The target is a bacterial nuclear transport factor 2 family protein.

Target sequence: MASAVDLWHQCVENASLNPEMMTEDVVFHSPYVYTPIKGKINVSRYLEAAGMVFLNSNFRYIEEIIGDKQACLVFEVTINDLYVNGVDYLIWNDQQKLTEIRVFIRPFEALNEIKKFMVKYL

Starting nanobody, numbered sequentially along the chain: AVQLQASGGGFVQPGGSLRLSCAASGFTFRNYAMGWFRQAPGKEREFVSYILPGFLWTYYEDSVKGRFTISRDNSKNTVYLQMNSLRAEDTATYYCAAMRYTLDMRPKETYWGQGTQVTVSS

This is the structural model for those sequences.
Amino acid sequence: MASAVDLWHQCVENASLNPEMMTEDVVFHSPYVYTPIKGKINVSRYLEAAGMVFLNSNFRYIEEIIGDKQACLVFEVTINDLYVNGVDYLIWNDQQKLTEIRVFIRPFEALNEIKKFMVKYL
Amino acid sequence: AVQLQASGGGFVQPGGSLRLSCAASGFTFRNYAMGWFRQAPGKEREFVSYILPGFLWTYYEDSVKGRFTISRDNSKNTVYLQMNSLRAEDTATYYCAAMRYTLDMRPKETYWGQGTQVTVSS
Repeated sequence: MASAVDLWHQCVENASLNPEMMTEDVVFHSPYVYTPIKGKINVSRYLEAAGMVFLNSNFRYIEEIIGDKQACLVFEVTINDLYVNGVDYLIWNDQQKLTEIRVFIRPFEALNEIKKFMVKYL
Repeated sequence: AVQLQASGGGFVQPGGSLRLSCAASGFTFRNYAMGWFRQAPGKEREFVSYILPGFLWTYYEDSVKGRFTISRDNSKNTVYLQMNSLRAEDTATYYCAAMRYTLDMRPKETYWGQGTQVTVSS
């Protein structure tokens, strides 16, 4: 059974989302709005938009802290000359399926601009 | 003006095949999720299939999985639905839709086509 983190890295490396890596009731907490995005279809849509924004540049993970059922994957990317530094916080169940994804981004200037790019793909 | 022109419907015997097309104009097609919905007489319109704009990930209602295939051609502004192994219960008017969402995944814009009739009868 492949680990949730390995599957996530495959998706990022290939710029290709696999919805079967998530539970039907998965929850995504975006860095842009308070309201959580719920359900595999909605979360997949959101993650596809994020891929279009982040994965066409020099995206890379610079630090990873991997626990038993959760991970923090620290990333950097430069988008339109804006430095972006963030964390993909992943939580999974005993079947290695993601149940919760939470994303944090700094600095505020980058966050505000990335929000505008996300809208283009939603 | 936004236009979605669905075509390819018709009469077919059970087990047969049809390919629906939906030609789009008046918006930036490649940025929209595209879907097929259907409505049988006396029933609510129901989801059939959905294709995302970026990675071209597809989603299907359970009863059509393995029989229907959605695809899109961004160079022709067209979404397709290949329908194989058709059954009497697939009889409906099929509508294409173009969809955009807010940052919290609420519908922002939905454009509907006129629909094309599919009739499956022995």

All structures and changes in binding described here are computed predictions, not measurements.

What do R100E and M105T, both in CDR3, do to the starting nanobody?

Result: They are predicted to weaken binding. One reverses a charge and the other shortens a hydrophobic side chain, but neither design has a reliable pose, so contacts cannot explain the loss.

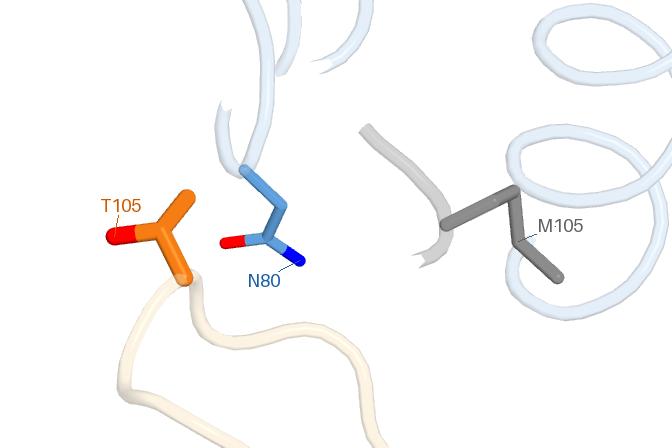
M105T is shown near target N80, with the old binder overlaid on the new pose, the old side chain gray, the new one orange and the target blue. The close-ups each come from a single predicted structure, whose polar contacts are dashed; some don't hold up in repeat predictions, and the text doesn't count them.

How does the starting design respond to L103D and D104S in CDR3?

Result: The predicted effect is negative. The loop loses a leucine and its acidic group shifts by one position, while the binding mode remains unresolved.

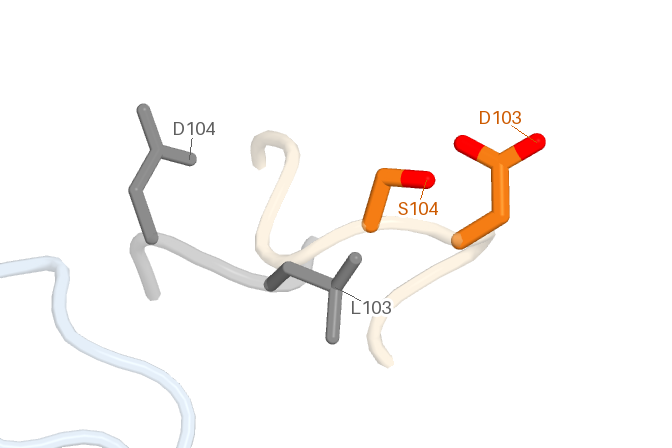
L103D and D104S are shown with no target residue close enough to draw.

What about F55I in CDR2 with L103W in CDR3?

Result: This candidate underperforms the start in silico. Both positions stay hydrophobic but change size and shape, and no dependable pose shows which matters.

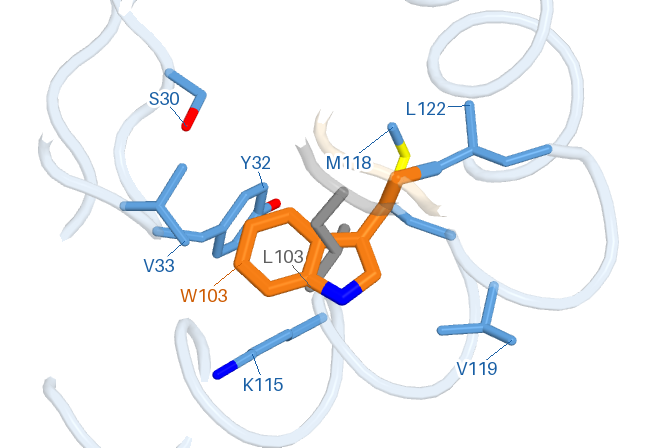
L103W is shown among target residues including Y32, V33, M118 and V119.

Do W57Q in CDR2 and D104V in CDR3 help or hurt?

Result: They are expected to hurt. An aromatic residue becomes polar and an acidic one hydrophobic, again without trustworthy contacts to interpret. The start remains the running best.

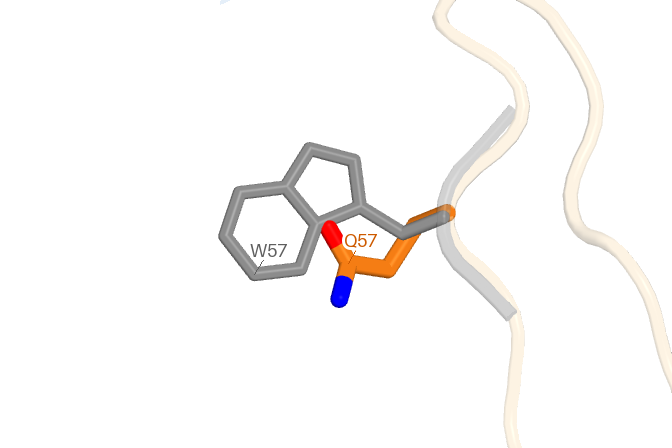
W57Q is shown with no target residue within drawing range.

What follows from N31R in CDR1 and Y101F in CDR3?

Result: The pair is predicted to strengthen binding, and both substitutions enter the running best. A well-defined pose emerges, with binder R31 resting against target K120. Binder F101 lies against target R45 and forms a backbone-to-backbone hydrogen bond with target L122. The longer arginine or the less polar ring may help seat the loops, but their contributions cannot be separated.

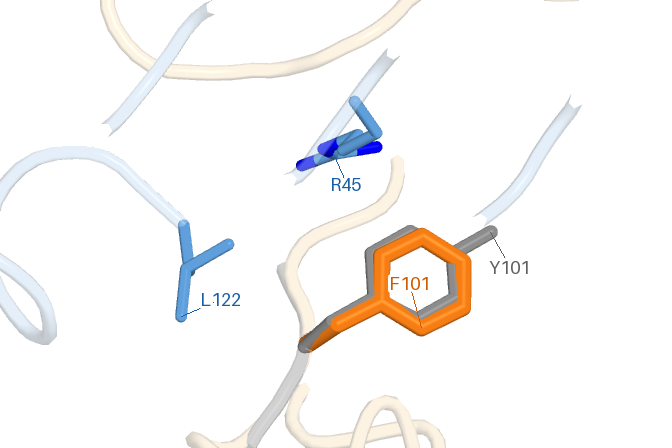
Y101F is shown with target R45 and L122.

How does the running best fare with T102G and M105E in CDR3?

Result: These are predicted to destabilize the complex greatly. Binder T102 only grazes target L122, but M105 nestles among target I37, N42, R45 and Y46. Glutamate may suit that partly hydrophobic patch poorly, and glycine may loosen the loop. The candidate has no reliable pose.

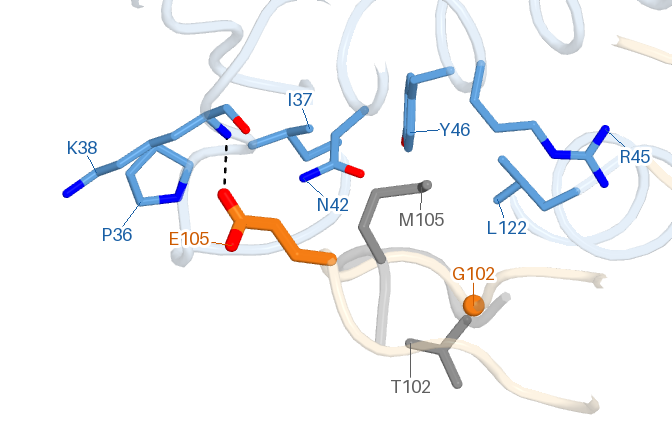
M105E and T102G are shown with target residues including I37, R45, Y46 and L122.

What happens with R31L in CDR1 and L56R in CDR2?

Result: Binding is predicted to weaken. Binder position 31 trades packing against target K120 for a glancing contact with target R45, and position 56 loses its backbone hydrogen bond to target E48. Nearby, binder F55 leaves target M52, while W57 gains target P19 but loses S16 and L47. The cost may partly reflect disturbance of these aromatic neighbors.

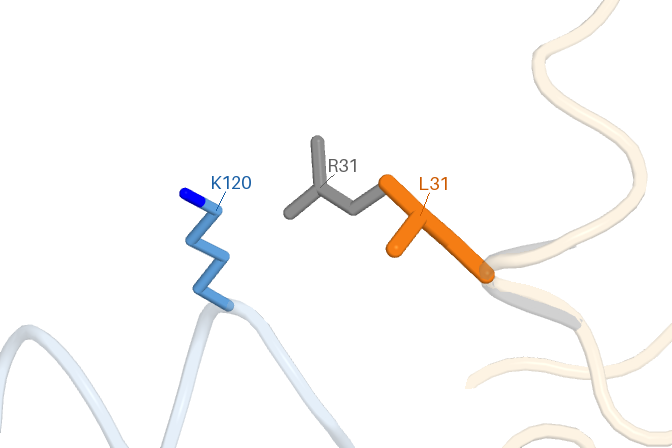
R31L is shown with target K120.

What is the effect of R30K in CDR1 and T110G in CDR3?

Result: The predicted effect is strongly negative. Neither original residue touches the target consistently, so contacts do not explain it, or why the pose becomes uncertain.

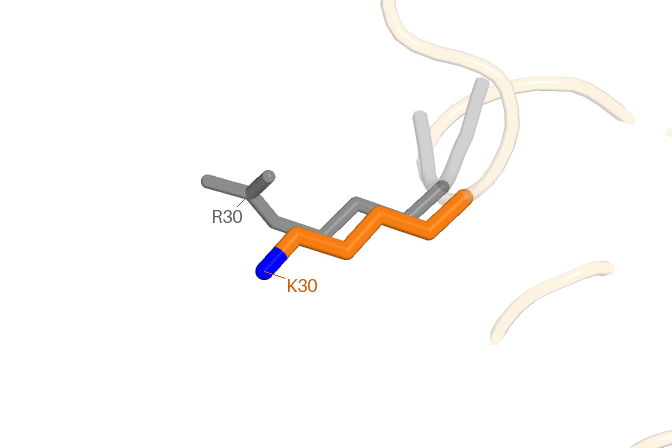
R30K is shown with no target residue near enough to include.

How do Y59R in CDR2 and D104F in CDR3 affect the complex?

Result: They are expected to hurt considerably. In the running best, Y59 lies against target P19 and S44 and hydrogen-bonds to the serine, while D104 brushes target V33, T35 and I37. The candidate has no settled pose, and either the lost tyrosine or the altered charge and bulk could be responsible.

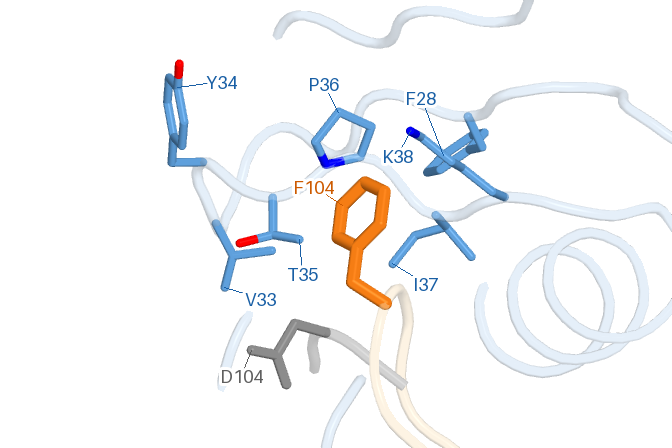
D104F is overlaid on the earlier pose, near target residues including V33, T35 and I37.

What comes of pairing W57R in CDR2 with F101W in CDR3?

Result: The candidate underperforms by a wide margin in silico. Binder W57 spreads across target S16, L17, S44, L47 and E48, a footprint that a charged, flexible arginine probably cannot reproduce. The larger ring at 101 might also fit poorly beside target R45, but the new pose is too uncertain to tell.

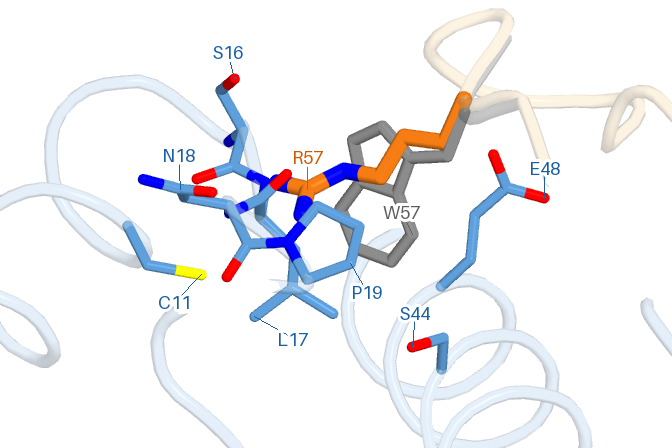
W57R is overlaid on the earlier pose, near target residues including S16, L17, S44 and E48.

How do L52I in CDR2 and L103F in CDR3 compare with the leucines they replace?

Result: Together they are predicted to weaken binding sharply. Binder L52 sits against target R45 and E48. Binder L103 contacts target Y32, V33, K115 and V119, and its backbone hydrogen-bonds to target Y46. The pose becomes unreliable although both sites stay hydrophobic, suggesting that shape matters at one or both.

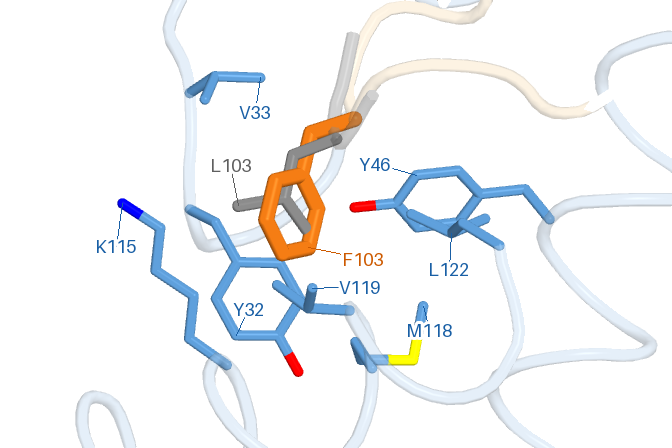
L103F is shown with target residues including Y32, V33, Y46 and V119.

What if CDR2 takes L52E and G54K?

Result: The complex is predicted to be much less stable. Binder L52 packs beside target E48, where a glutamate could be repelled. Binder G54 hydrogen-bonds to the same residue through its backbone, an arrangement lysine might disturb. Without a clear pose, both explanations are tentative.

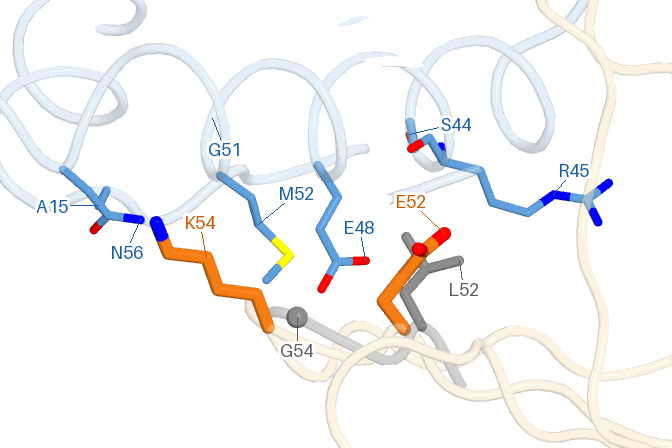
L52E and G54K are shown with target residues including R45, E48 and M52.

Where do Y50T and Y59R, both in CDR2, leave the design?

Result: They are expected to hurt badly. Binder Y50 rests on target I41 and hydrogen-bonds to its backbone, which threonine is probably too short to reach. The tyrosine facing target P19 and S44 is also removed, and no firm pose remains. Both candidates carrying Y59R fare poorly, but neither isolates it.

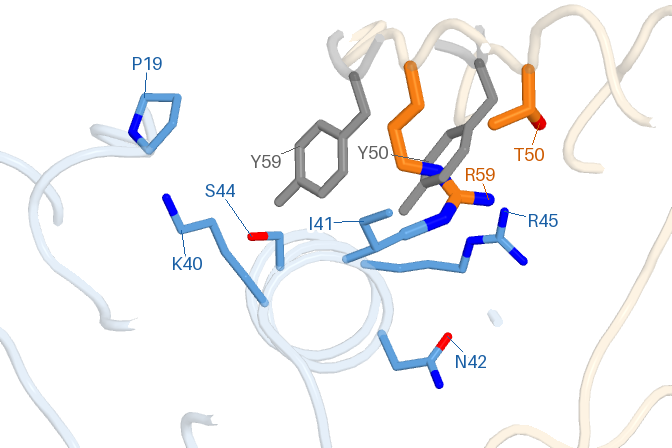
Y59R and Y50T are shown with target residues including P19, I41 and S44.

What do A33D in CDR1 and G54Y in CDR2 do?

Result: They are predicted to strengthen binding greatly, and both are carried forward. Where binder A33 only skims target R45, D33 packs against it and forms a salt bridge. Binder Y54 keeps the backbone hydrogen bond to target E48 and adds packing against target E48, M52 and Y121. Charge pairing and aromatic coverage plausibly both contribute.

Elsewhere, binder R31 gains a hydrogen bond to the backbone of target L122, and binder L103 and M105 now pack against that leucine. Hydrogen bonds from binder R100, F101 and L103 to target V119, L122 and Y46, respectively, are lost.

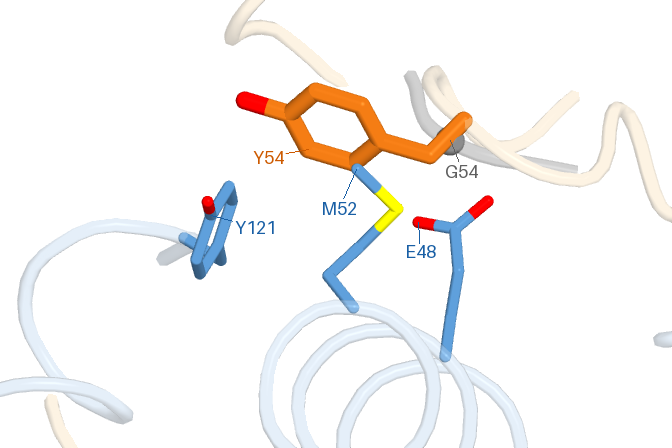
G54Y is shown with target E48, M52 and Y121.

How does the design respond to L56I in CDR2 and F101L in CDR3?

Result: The predicted effect is negative. Binder position 56 still just brushes target E48, and 101 still lies against target R45, so the contacts offer no clear explanation. A flat ring may suit the arginine better than leucine does.

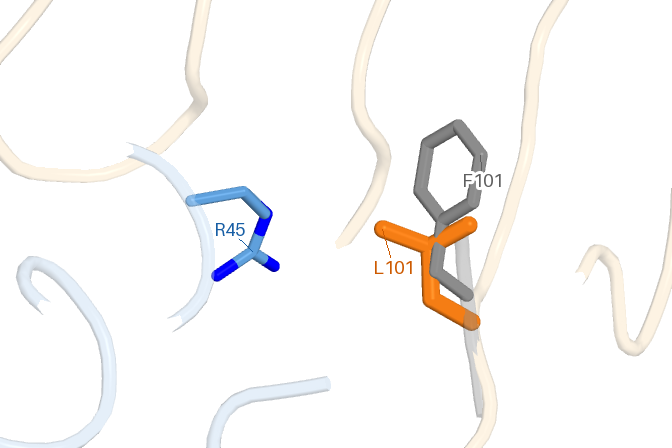
F101L is shown with target R45.

What about D33E in CDR1 with Y59N in CDR2?

Result: This candidate outperforms the running best in silico and replaces it. Binder E33 retains the salt bridge to target R45, though not the packing. Binder N59 keeps contact with target I41 but gives up target P19, K40 and S44.

Meanwhile, binder framework residue F47 meets target I41, and binder Y50 regains its hydrogen bond to that residue's backbone. These gains may outweigh the loss of the bond from binder R31 to target L122 and the approach of binder D62 to the like-charged target E24.

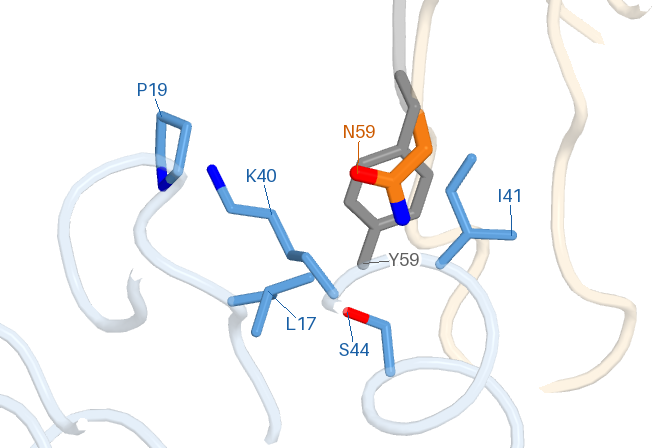
Y59N is shown with target L17, P19, K40, I41 and S44.

What happens when Y54G and N59Y restore the original CDR2?

Result: The pair is predicted to destabilize the complex severely, so the running best stands. Binder G54 keeps its backbone bond to target E48 but loses the packing against target E48, M52 and Y121. Binder Y59 recovers target P19 and S44, while the F47 contact and Y50 hydrogen bond to target I41 disappear.

There are apparent compensations: binder E33 packs against target R45, the binder L56 backbone bonds to target E48, and binder D62 is no longer close to target E24. Because Y59 is also present in the favorable A33D/G54Y candidate, losing the Y54 ring is the likelier main cause, though it is not tested alone.

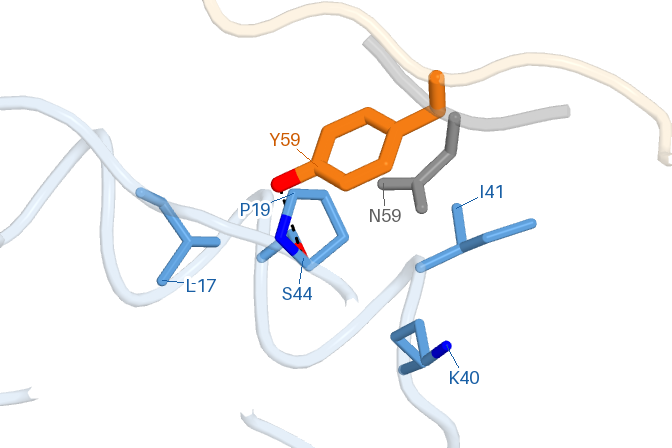
N59Y is shown with target L17, P19, K40, I41 and S44.

The best design overall carries N31R, A33E, G54Y, Y59N and Y101F. It has a confidently modelled interface and is predicted to bind far more strongly than the start.

Final sequence: AVQLQASGGGFVQPGGSLRLSCAASGFTFRRYEMGWFRQAPGKEREFVSYILPYFLWTNYEDSVKGRFTISRDNSKNTVYLQMNSLRAEDTATYYCAAMRFTLDMRPKETYWGQGTQVTVSS

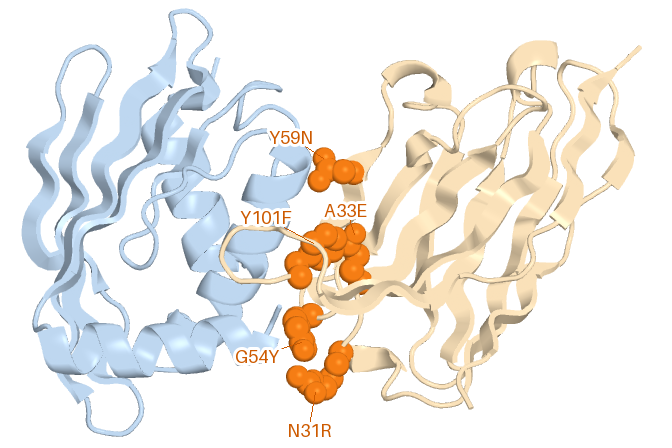
The whole final complex is shown with the target pale blue, the binder pale orange and side chains that differ from the start as orange spheres.

The predictions favor a binder with an aromatic-rich CDR2. Its Y54 and F55 cover target M52 and offer backbone hydrogen bonds to target E48, while W57 spans target C11, A15 to L17, L47 and E48. Binder Y50, F47 and the smaller N59 gather around target I41.

Target R45 appears to prefer an acidic partner at binder position 33, flanked by L52 and an aromatic F101. In CDR3, hydrophobic L103 suits target Y32, V33 and M118, and M105 suits target I37, Y46 and L122. Binder R31 and R100 add hydrogen bonds to the target backbone at K120 and L122.

Since every candidate pairs two substitutions, single-position rules remain inferences. With that caveat, the predictions argue against placing charges at binder positions 52, 57 or 105, putting arginine at 59, removing the rings at 50 or 54, and assuming that any hydrophobic residue can replace L52 or L103.